User: My target is a TraR/DksA family transcriptional regulator from Candidatus Jorgensenbacteria, and my binder is a nanobody.

Target: MSLSEKQIKEFETRLLAEKKEIEEGIEKMRADLDFGDDTDHLDEEADETEEMTKFIGVKKPLEEKMAAIDVALERIKNGTYDKCESCGKEIELEVLEAAPESGLCKSCKIK

Starting nanobody: EVQLVESGGGLVQAGGSLRLSCVASGIIVSDNNLAWYRQPPGNERDWVATIYKEHTYLADSVKGRFTVSRDNAKNTLYLQMNSLEPEDTATYYCWDRNNNIWGQGTLVTVSS

What is the site like?

Advisor: It is mostly helical. Target Ala67 and Val71 offer a nonpolar patch among acidic Glu63, Glu64, Asp70 and Glu74, with Glu85 on a loop. Binder Trp47, Tyr52 and Tyr57 cover the patch, while binder Asp46 and Asp60 pair with target Lys60 and Lys59. Numbering is sequential along each chain, without an antibody scheme. All structures and binding changes here are computed predictions, not observations.

User: Would you expect Y57V with R97G to destabilise the complex?

Advisor: Yes, it is predicted to be greatly destabilised. Binder Tyr57 lies against target Ala67, Asp70 and Val71, and binder Arg97 hydrogen-bonds to the target's Glu101 backbone. Smaller residues may forfeit these contacts, but the variant has no reliable pose. The start remains the working design.

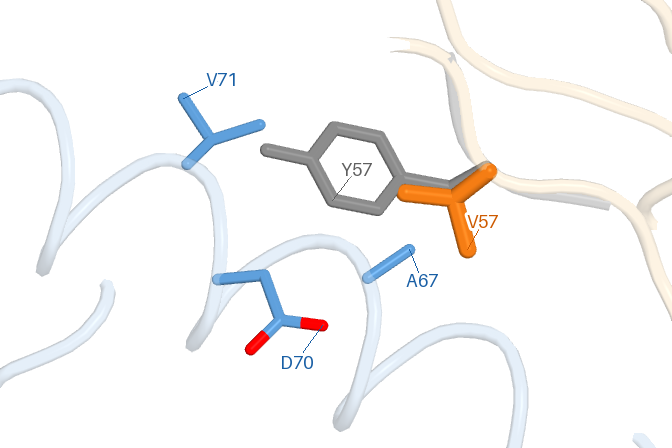
Y57V is overlaid on the earlier pose, old side chain gray and new orange, with target Ala67, Asp70 and Val71 in blue. These views use one predicted model apiece and draw its polar contacts as dashes; the text follows the consensus of the predictions, so the two can differ.

User: How do Y52Q, Y57W, A59P and R97Y alter the interaction?

Advisor: The predicted interaction is sharply diminished, so they are dropped. Both binder tyrosines touching target Val71 change, and proline may strain the backbone. Without a dependable structure, the cause stays open.

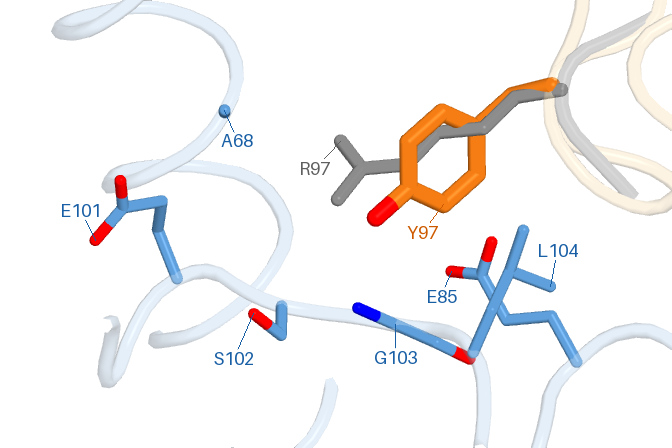
R97Y is overlaid on the earlier pose near target Glu85, Glu101 and Leu104.

User: Following N33T and Y57R, how does binding compare with the working design?

Advisor: It is predicted to be far better, and this becomes the working design. Unlike the tyrosine, binder Arg57 forms a salt bridge with target Asp70, while lying along Met66 and Ala67. Binder Thr33 rests on target Val71, which asparagine only grazed. Charge pairing and packing plausibly outweigh a lost hydrogen bond to target Glu101 and the like charges now near target Lys19 and Arg75, though neither replacement is tested alone.

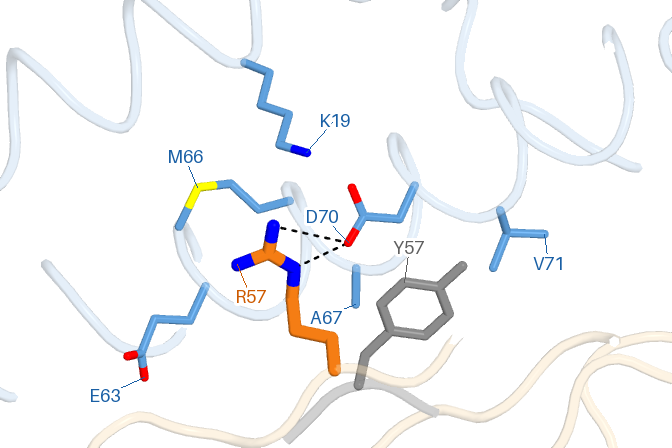
Y57R is shown with target Lys19, Met66, Ala67 and Asp70.

User: Would the Y52S, N98R variant bind better or worse?

Advisor: Far worse, by prediction, so it is set aside. Binder Tyr52 covers target Val71, Glu74 and Arg75 and hydrogen-bonds to Asn78; serine offers only a hydrogen bond to Glu74. Binder Thr33 also loses target Val71. Since binder Arg98 keeps asparagine's contacts with target Glu85, lost packing on the helix is the likelier cause.

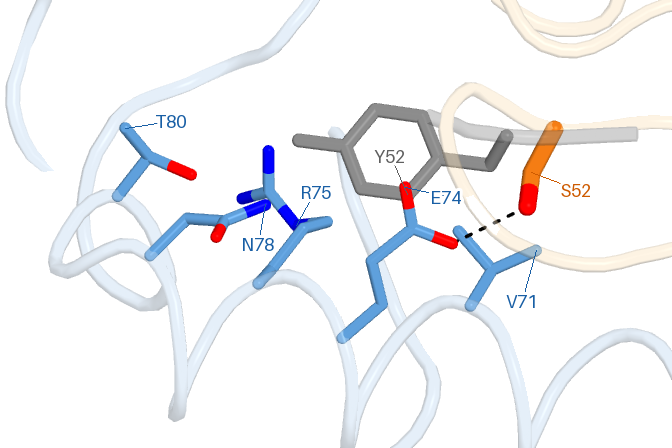
Y52S is shown with target Val71, Glu74, Arg75 and Asn78.

User: My colleague thinks K53R with R57Q binds more poorly. Is that true?

Advisor: Yes, predicted binding is much poorer, and neither is kept. Binder Lys53 touches target Glu74, and binder Arg57 pairs with target Asp70. No trustworthy pose emerges, but neutral glutamine cannot make that salt bridge, which may matter.

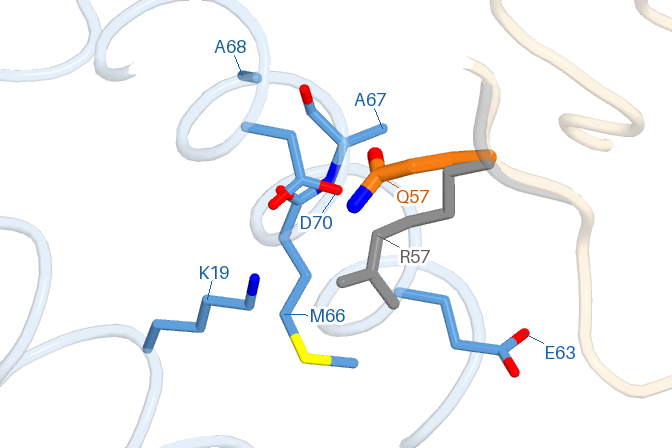
R57Q is overlaid on the earlier pose near target Met66, Ala67 and Asp70.

User: Would H55N, R57W, R97N and N99D destabilise the complex?

Advisor: Yes, severe destabilisation is expected, so the working design stands. The binder gives up the arginines that pair with target Asp70 and Glu85, and the histidine that bonds to Glu74. The new contacts are uncertain, but a more negative binder probably suits this acidic surface poorly.

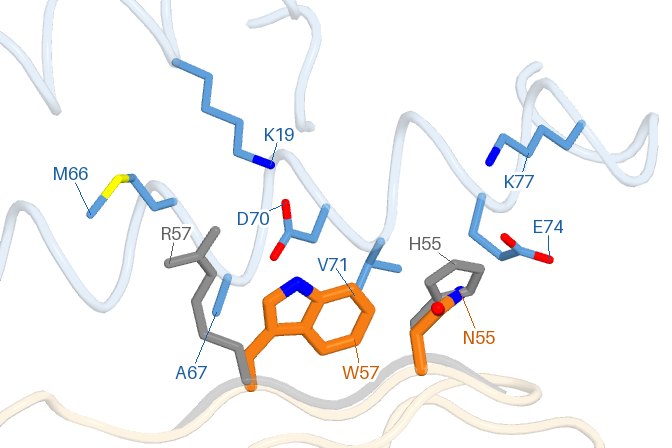
R57W and H55N are overlaid on the earlier pose near target Asp70 and Glu74.

User: What do T33P, K53R, R57K and N99S do to the interaction?

Advisor: They greatly diminish it in the prediction and are discarded. Lysine keeps the charge facing target Asp70, but proline could distort the loop where binder Thr33 meets target Val71. With no settled pose, that is conjecture.

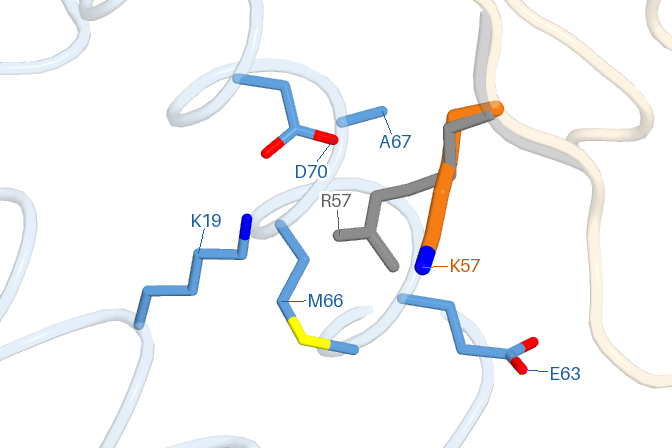
R57K is overlaid on the earlier pose near target Met66, Ala67 and Asp70.

User: After Y52V, K53G, A59L and N98G, how does the binder compare?

Advisor: It is predicted to bind better, and all four enter the working design. Binder Val52 retains packing against target Val71 and Glu74, and binder Leu59 settles against target Glu63, which alanine hardly reached. The glycines give up most of their predecessors' contacts with target Glu74 and Glu85, but binder Thr33 gains a hydrogen bond to that Glu85, and binder Arg57 adds packing against target Asp70. Valine may preserve nonpolar cover that serine could not, although the gain belongs to the whole set.

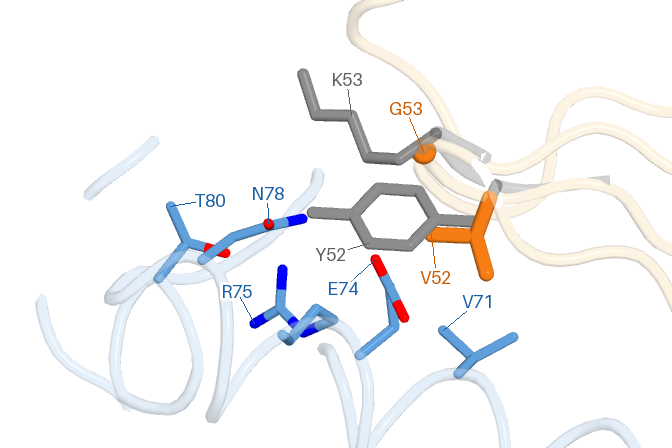
Y52V and K53G are shown with target Val71, Glu74 and Arg75.

User: Would T33F with V52K bind better or worse than this working design?

Advisor: Far worse is the prediction, so both are dropped. Binder Thr33 and Val52 each touch target Val71. A bulky ring and a charge may fit badly there, though the variant cannot be placed reliably.

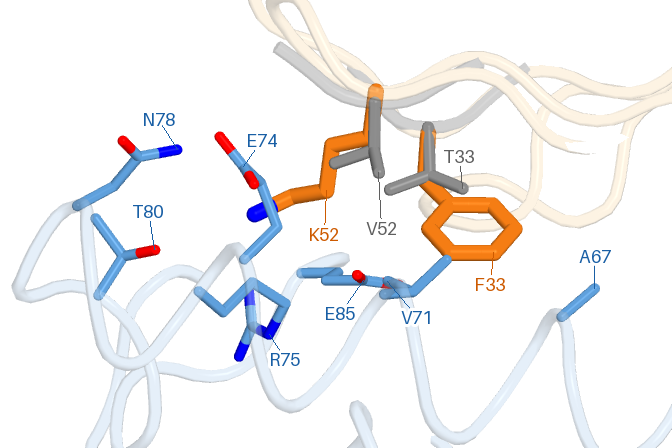
T33F and V52K are overlaid on the earlier pose near target Val71, Glu74 and Glu85.

User: My colleague expects T33R with R97I to weaken binding. Do you agree?

Advisor: Yes, computed binding falls steeply, and neither is kept. Binder Thr33 and Arg97 both touch target Val71 and hold Glu85, by a hydrogen bond and a salt bridge respectively. Relocating the arginine apparently cannot reproduce this, and no clear pose results.

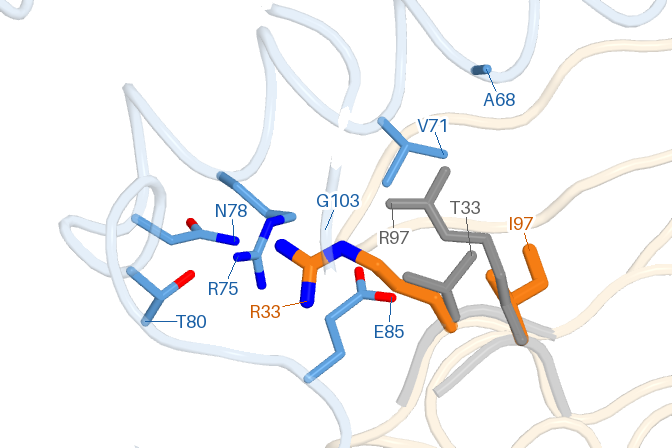
R97I and T33R are overlaid on the earlier pose near target Val71, Arg75 and Glu85.

User: Would you expect R97K with G98M to destabilise the complex?

Advisor: Yes, strongly, according to the prediction, so the working design stays. Lysine may not reach target Glu85 as arginine does, or methionine may crowd the target loop that binder Gly98 only brushes. No reliable structure distinguishes these possibilities.

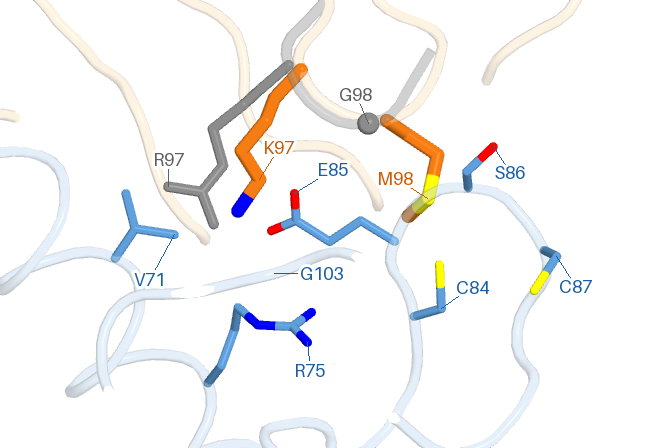
R97K and G98M are overlaid on the earlier pose near target Glu85 and Ser86.

User: State how T33F, T50I, R57Y and G98L alter the interaction.

Advisor: The modelled interaction is much diminished, and the variant is rejected. It removes the binder's hydroxyl facing target Glu85 and its charge facing Asp70, while enlarging two residues that scarcely meet the target. Any of these could contribute, as its placement is unresolved.

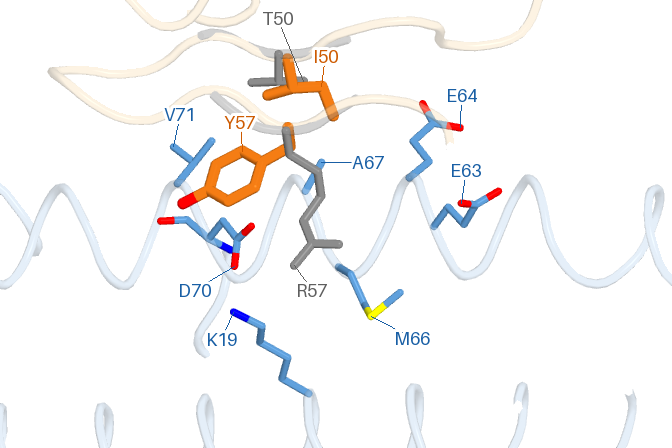
R57Y and T50I are overlaid on the earlier pose near target Ala67, Asp70 and Val71.

User: Following L59Y and R97I, how does binding compare?

Advisor: It is predicted to be far worse, so neither carries forward. Isoleucine cannot form a salt bridge with target Glu85, and tyrosine may fit against target Glu63 less well than leucine. There is no dependable pose to check either idea.

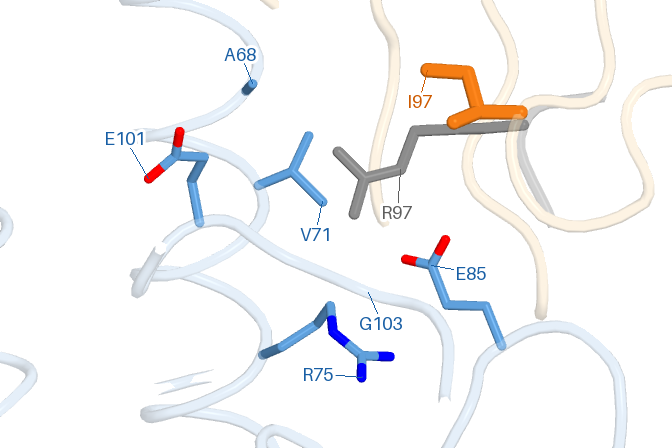
R97I is overlaid on the earlier pose near target Val71, Arg75 and Glu85.

User: Would the variant with H55D, R57S, G98L and N99D bind more or less tightly than the working design?

Advisor: Much less tightly, as modelled, so it is dropped. Binder His55 and Arg57 both engage target Asp70. Losing the arginine and adding aspartates could turn attraction into repulsion, although the new geometry is unknown.

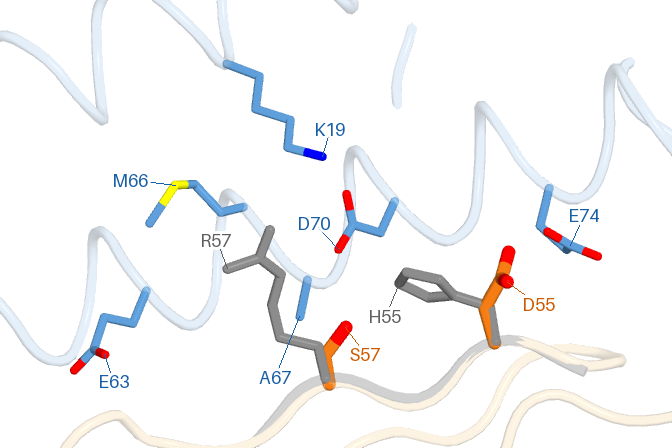
R57S and H55D are overlaid on the earlier pose near target Asp70 and Glu74.

User: Is R57Y with G98D a poorer binder, as my colleague thinks?

Advisor: Yes, it is predicted to be far poorer, with no convincing pose, and is not kept. Restoring tyrosine removes the salt bridge to target Asp70, and the new aspartate may repel target Glu85.

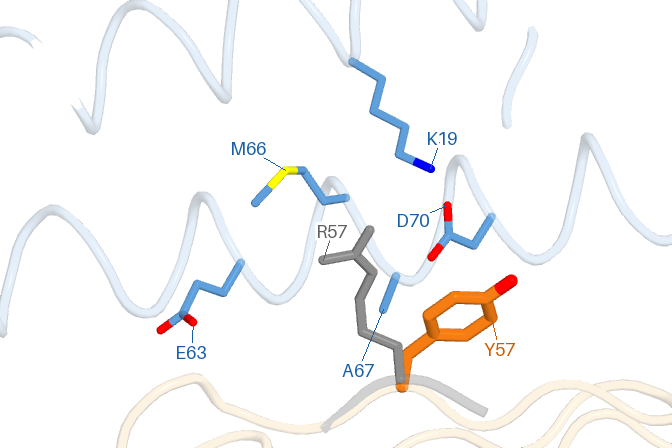
R57Y is overlaid on the earlier pose near target Met66, Ala67 and Asp70.

User: Would V52Y, G53R, R57Y and G98D destabilise the complex?

Advisor: Yes, a large loss of stability is predicted, leaving the working design unchanged. This repeats the previous pair, and neither tyrosine facing target Val71 nor arginine replacing binder Gly53, which has no lasting contact, rescues it. The pose is uncertain, but the same charge problems may apply.

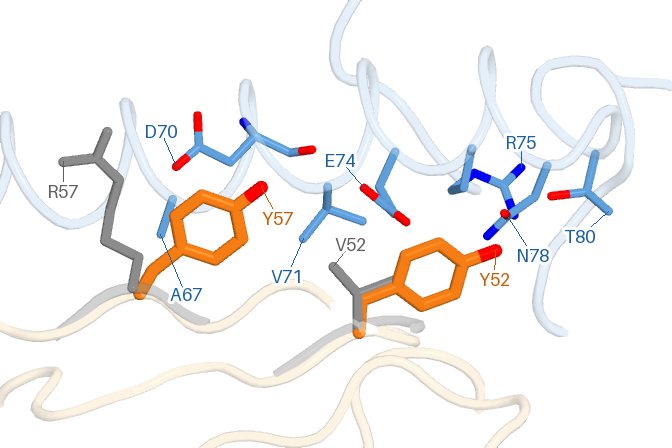
R57Y and V52Y are overlaid on the earlier pose near target Asp70, Val71 and Glu74.

User: How do R57K and L59Y alter the interaction?

Advisor: It is predicted to be greatly diminished, so both are discarded. Binder Lys57 keeps the salt bridge to target Asp70 but lacks arginine's packing against it. Binder Tyr59 touches target Lys60 as well as Glu63, yet binder Asp60 loses its backbone hydrogen bond and packing with that Glu63, and binder Thr33 its bond to target Glu85. Preserving charge seems insufficient here, though either replacement could be responsible.

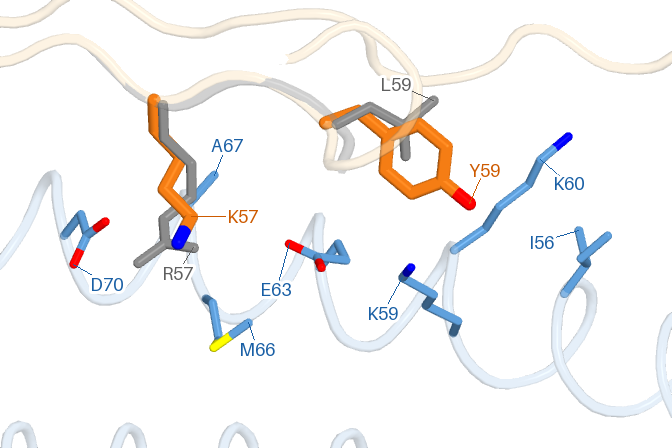
R57K and L59Y are shown with target Lys60, Glu63 and Asp70.

User: Following V52W and H55S, how does the binder compare?

Advisor: It is expected to bind worse, and the working design stays. Binder Trp52 keeps valine's contacts and adds target Asp70, but binder Ser55 loses histidine's hold on target Asp70 and Glu74. The hydrogen bond from binder Thr33 to target Glu85 also goes. These losses probably outweigh the added packing and a regained bond to target Glu101.

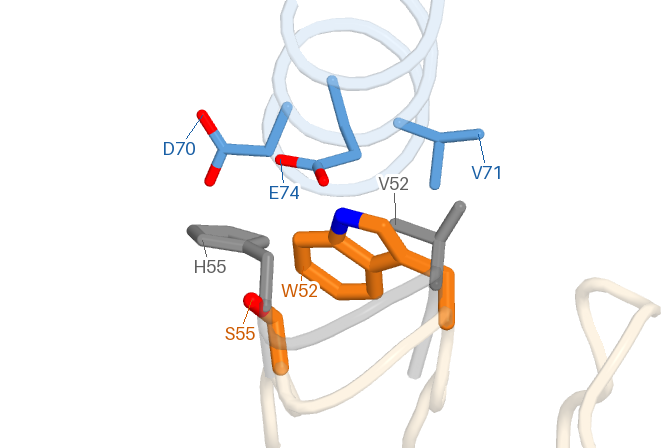
V52W and H55S are shown with target Asp70, Val71 and Glu74.

User: Would the L59H, R97H variant bind better or worse?

Advisor: Far worse in the prediction, so it is not adopted. Histidine is shorter than arginine and mostly neutral, so it probably pairs poorly with target Glu85, and it may not match leucine's fit against target Glu63. No reliable pose confirms this.

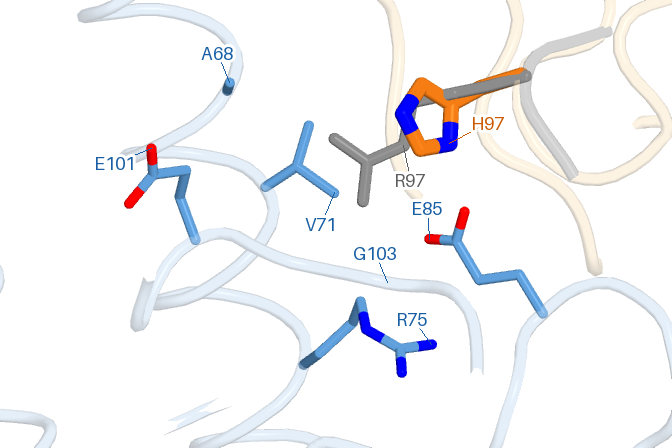
R97H is overlaid on the earlier pose near target Val71, Arg75 and Glu85.

User: Which design is best overall?

Advisor: The one carrying N33T, Y52V, K53G, Y57R, A59L and N98G. It is predicted to bind far better than the start, with a confidently modelled interface.

Its sequence: EVQLVESGGGLVQAGGSLRLSCVASGIIVSDNTLAWYRQPPGNERDWVATIVGEHTRLLDSVKGRFTVSRDNAKNTLYLQMNSLEPEDTATYYCWDRGNNIWGQGTLVTVSS

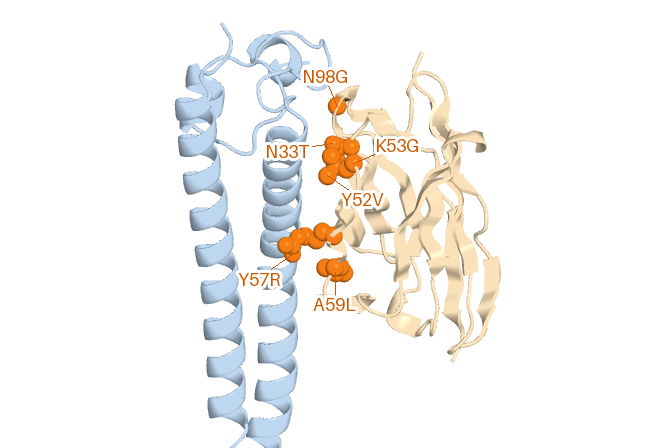
The final complex shows the target in pale blue and the binder in pale orange, with side chains that differ from the start as orange spheres.

User: What does this target want from a binder?

Advisor: The predictions favor compact packing around target Val71, bordered by positive charges and hydrogen bond donors for the acids. Binder Arg57 pairs with target Asp70 while covering Met66 and Ala67, supported by binder His55. Binder Arg97 and Thr33 link target Val71 to Glu85. Nonpolar side chains suit binder positions 52 and 59, here valine and leucine, and glycine is tolerated at 53 and 98. The binder's framework residues Tyr37, Asp46, Trp47 and Asp60 hold the target helix from Lys59 to Ala67, though no variant tests them.

The predictions disfavor replacing binder Arg57 or Arg97, even with lysine, adding bulk at binder position 33, or putting acids at binder positions 55, 98 and 99. Because every variant combines replacements, these preferences are inferred from groups of changes.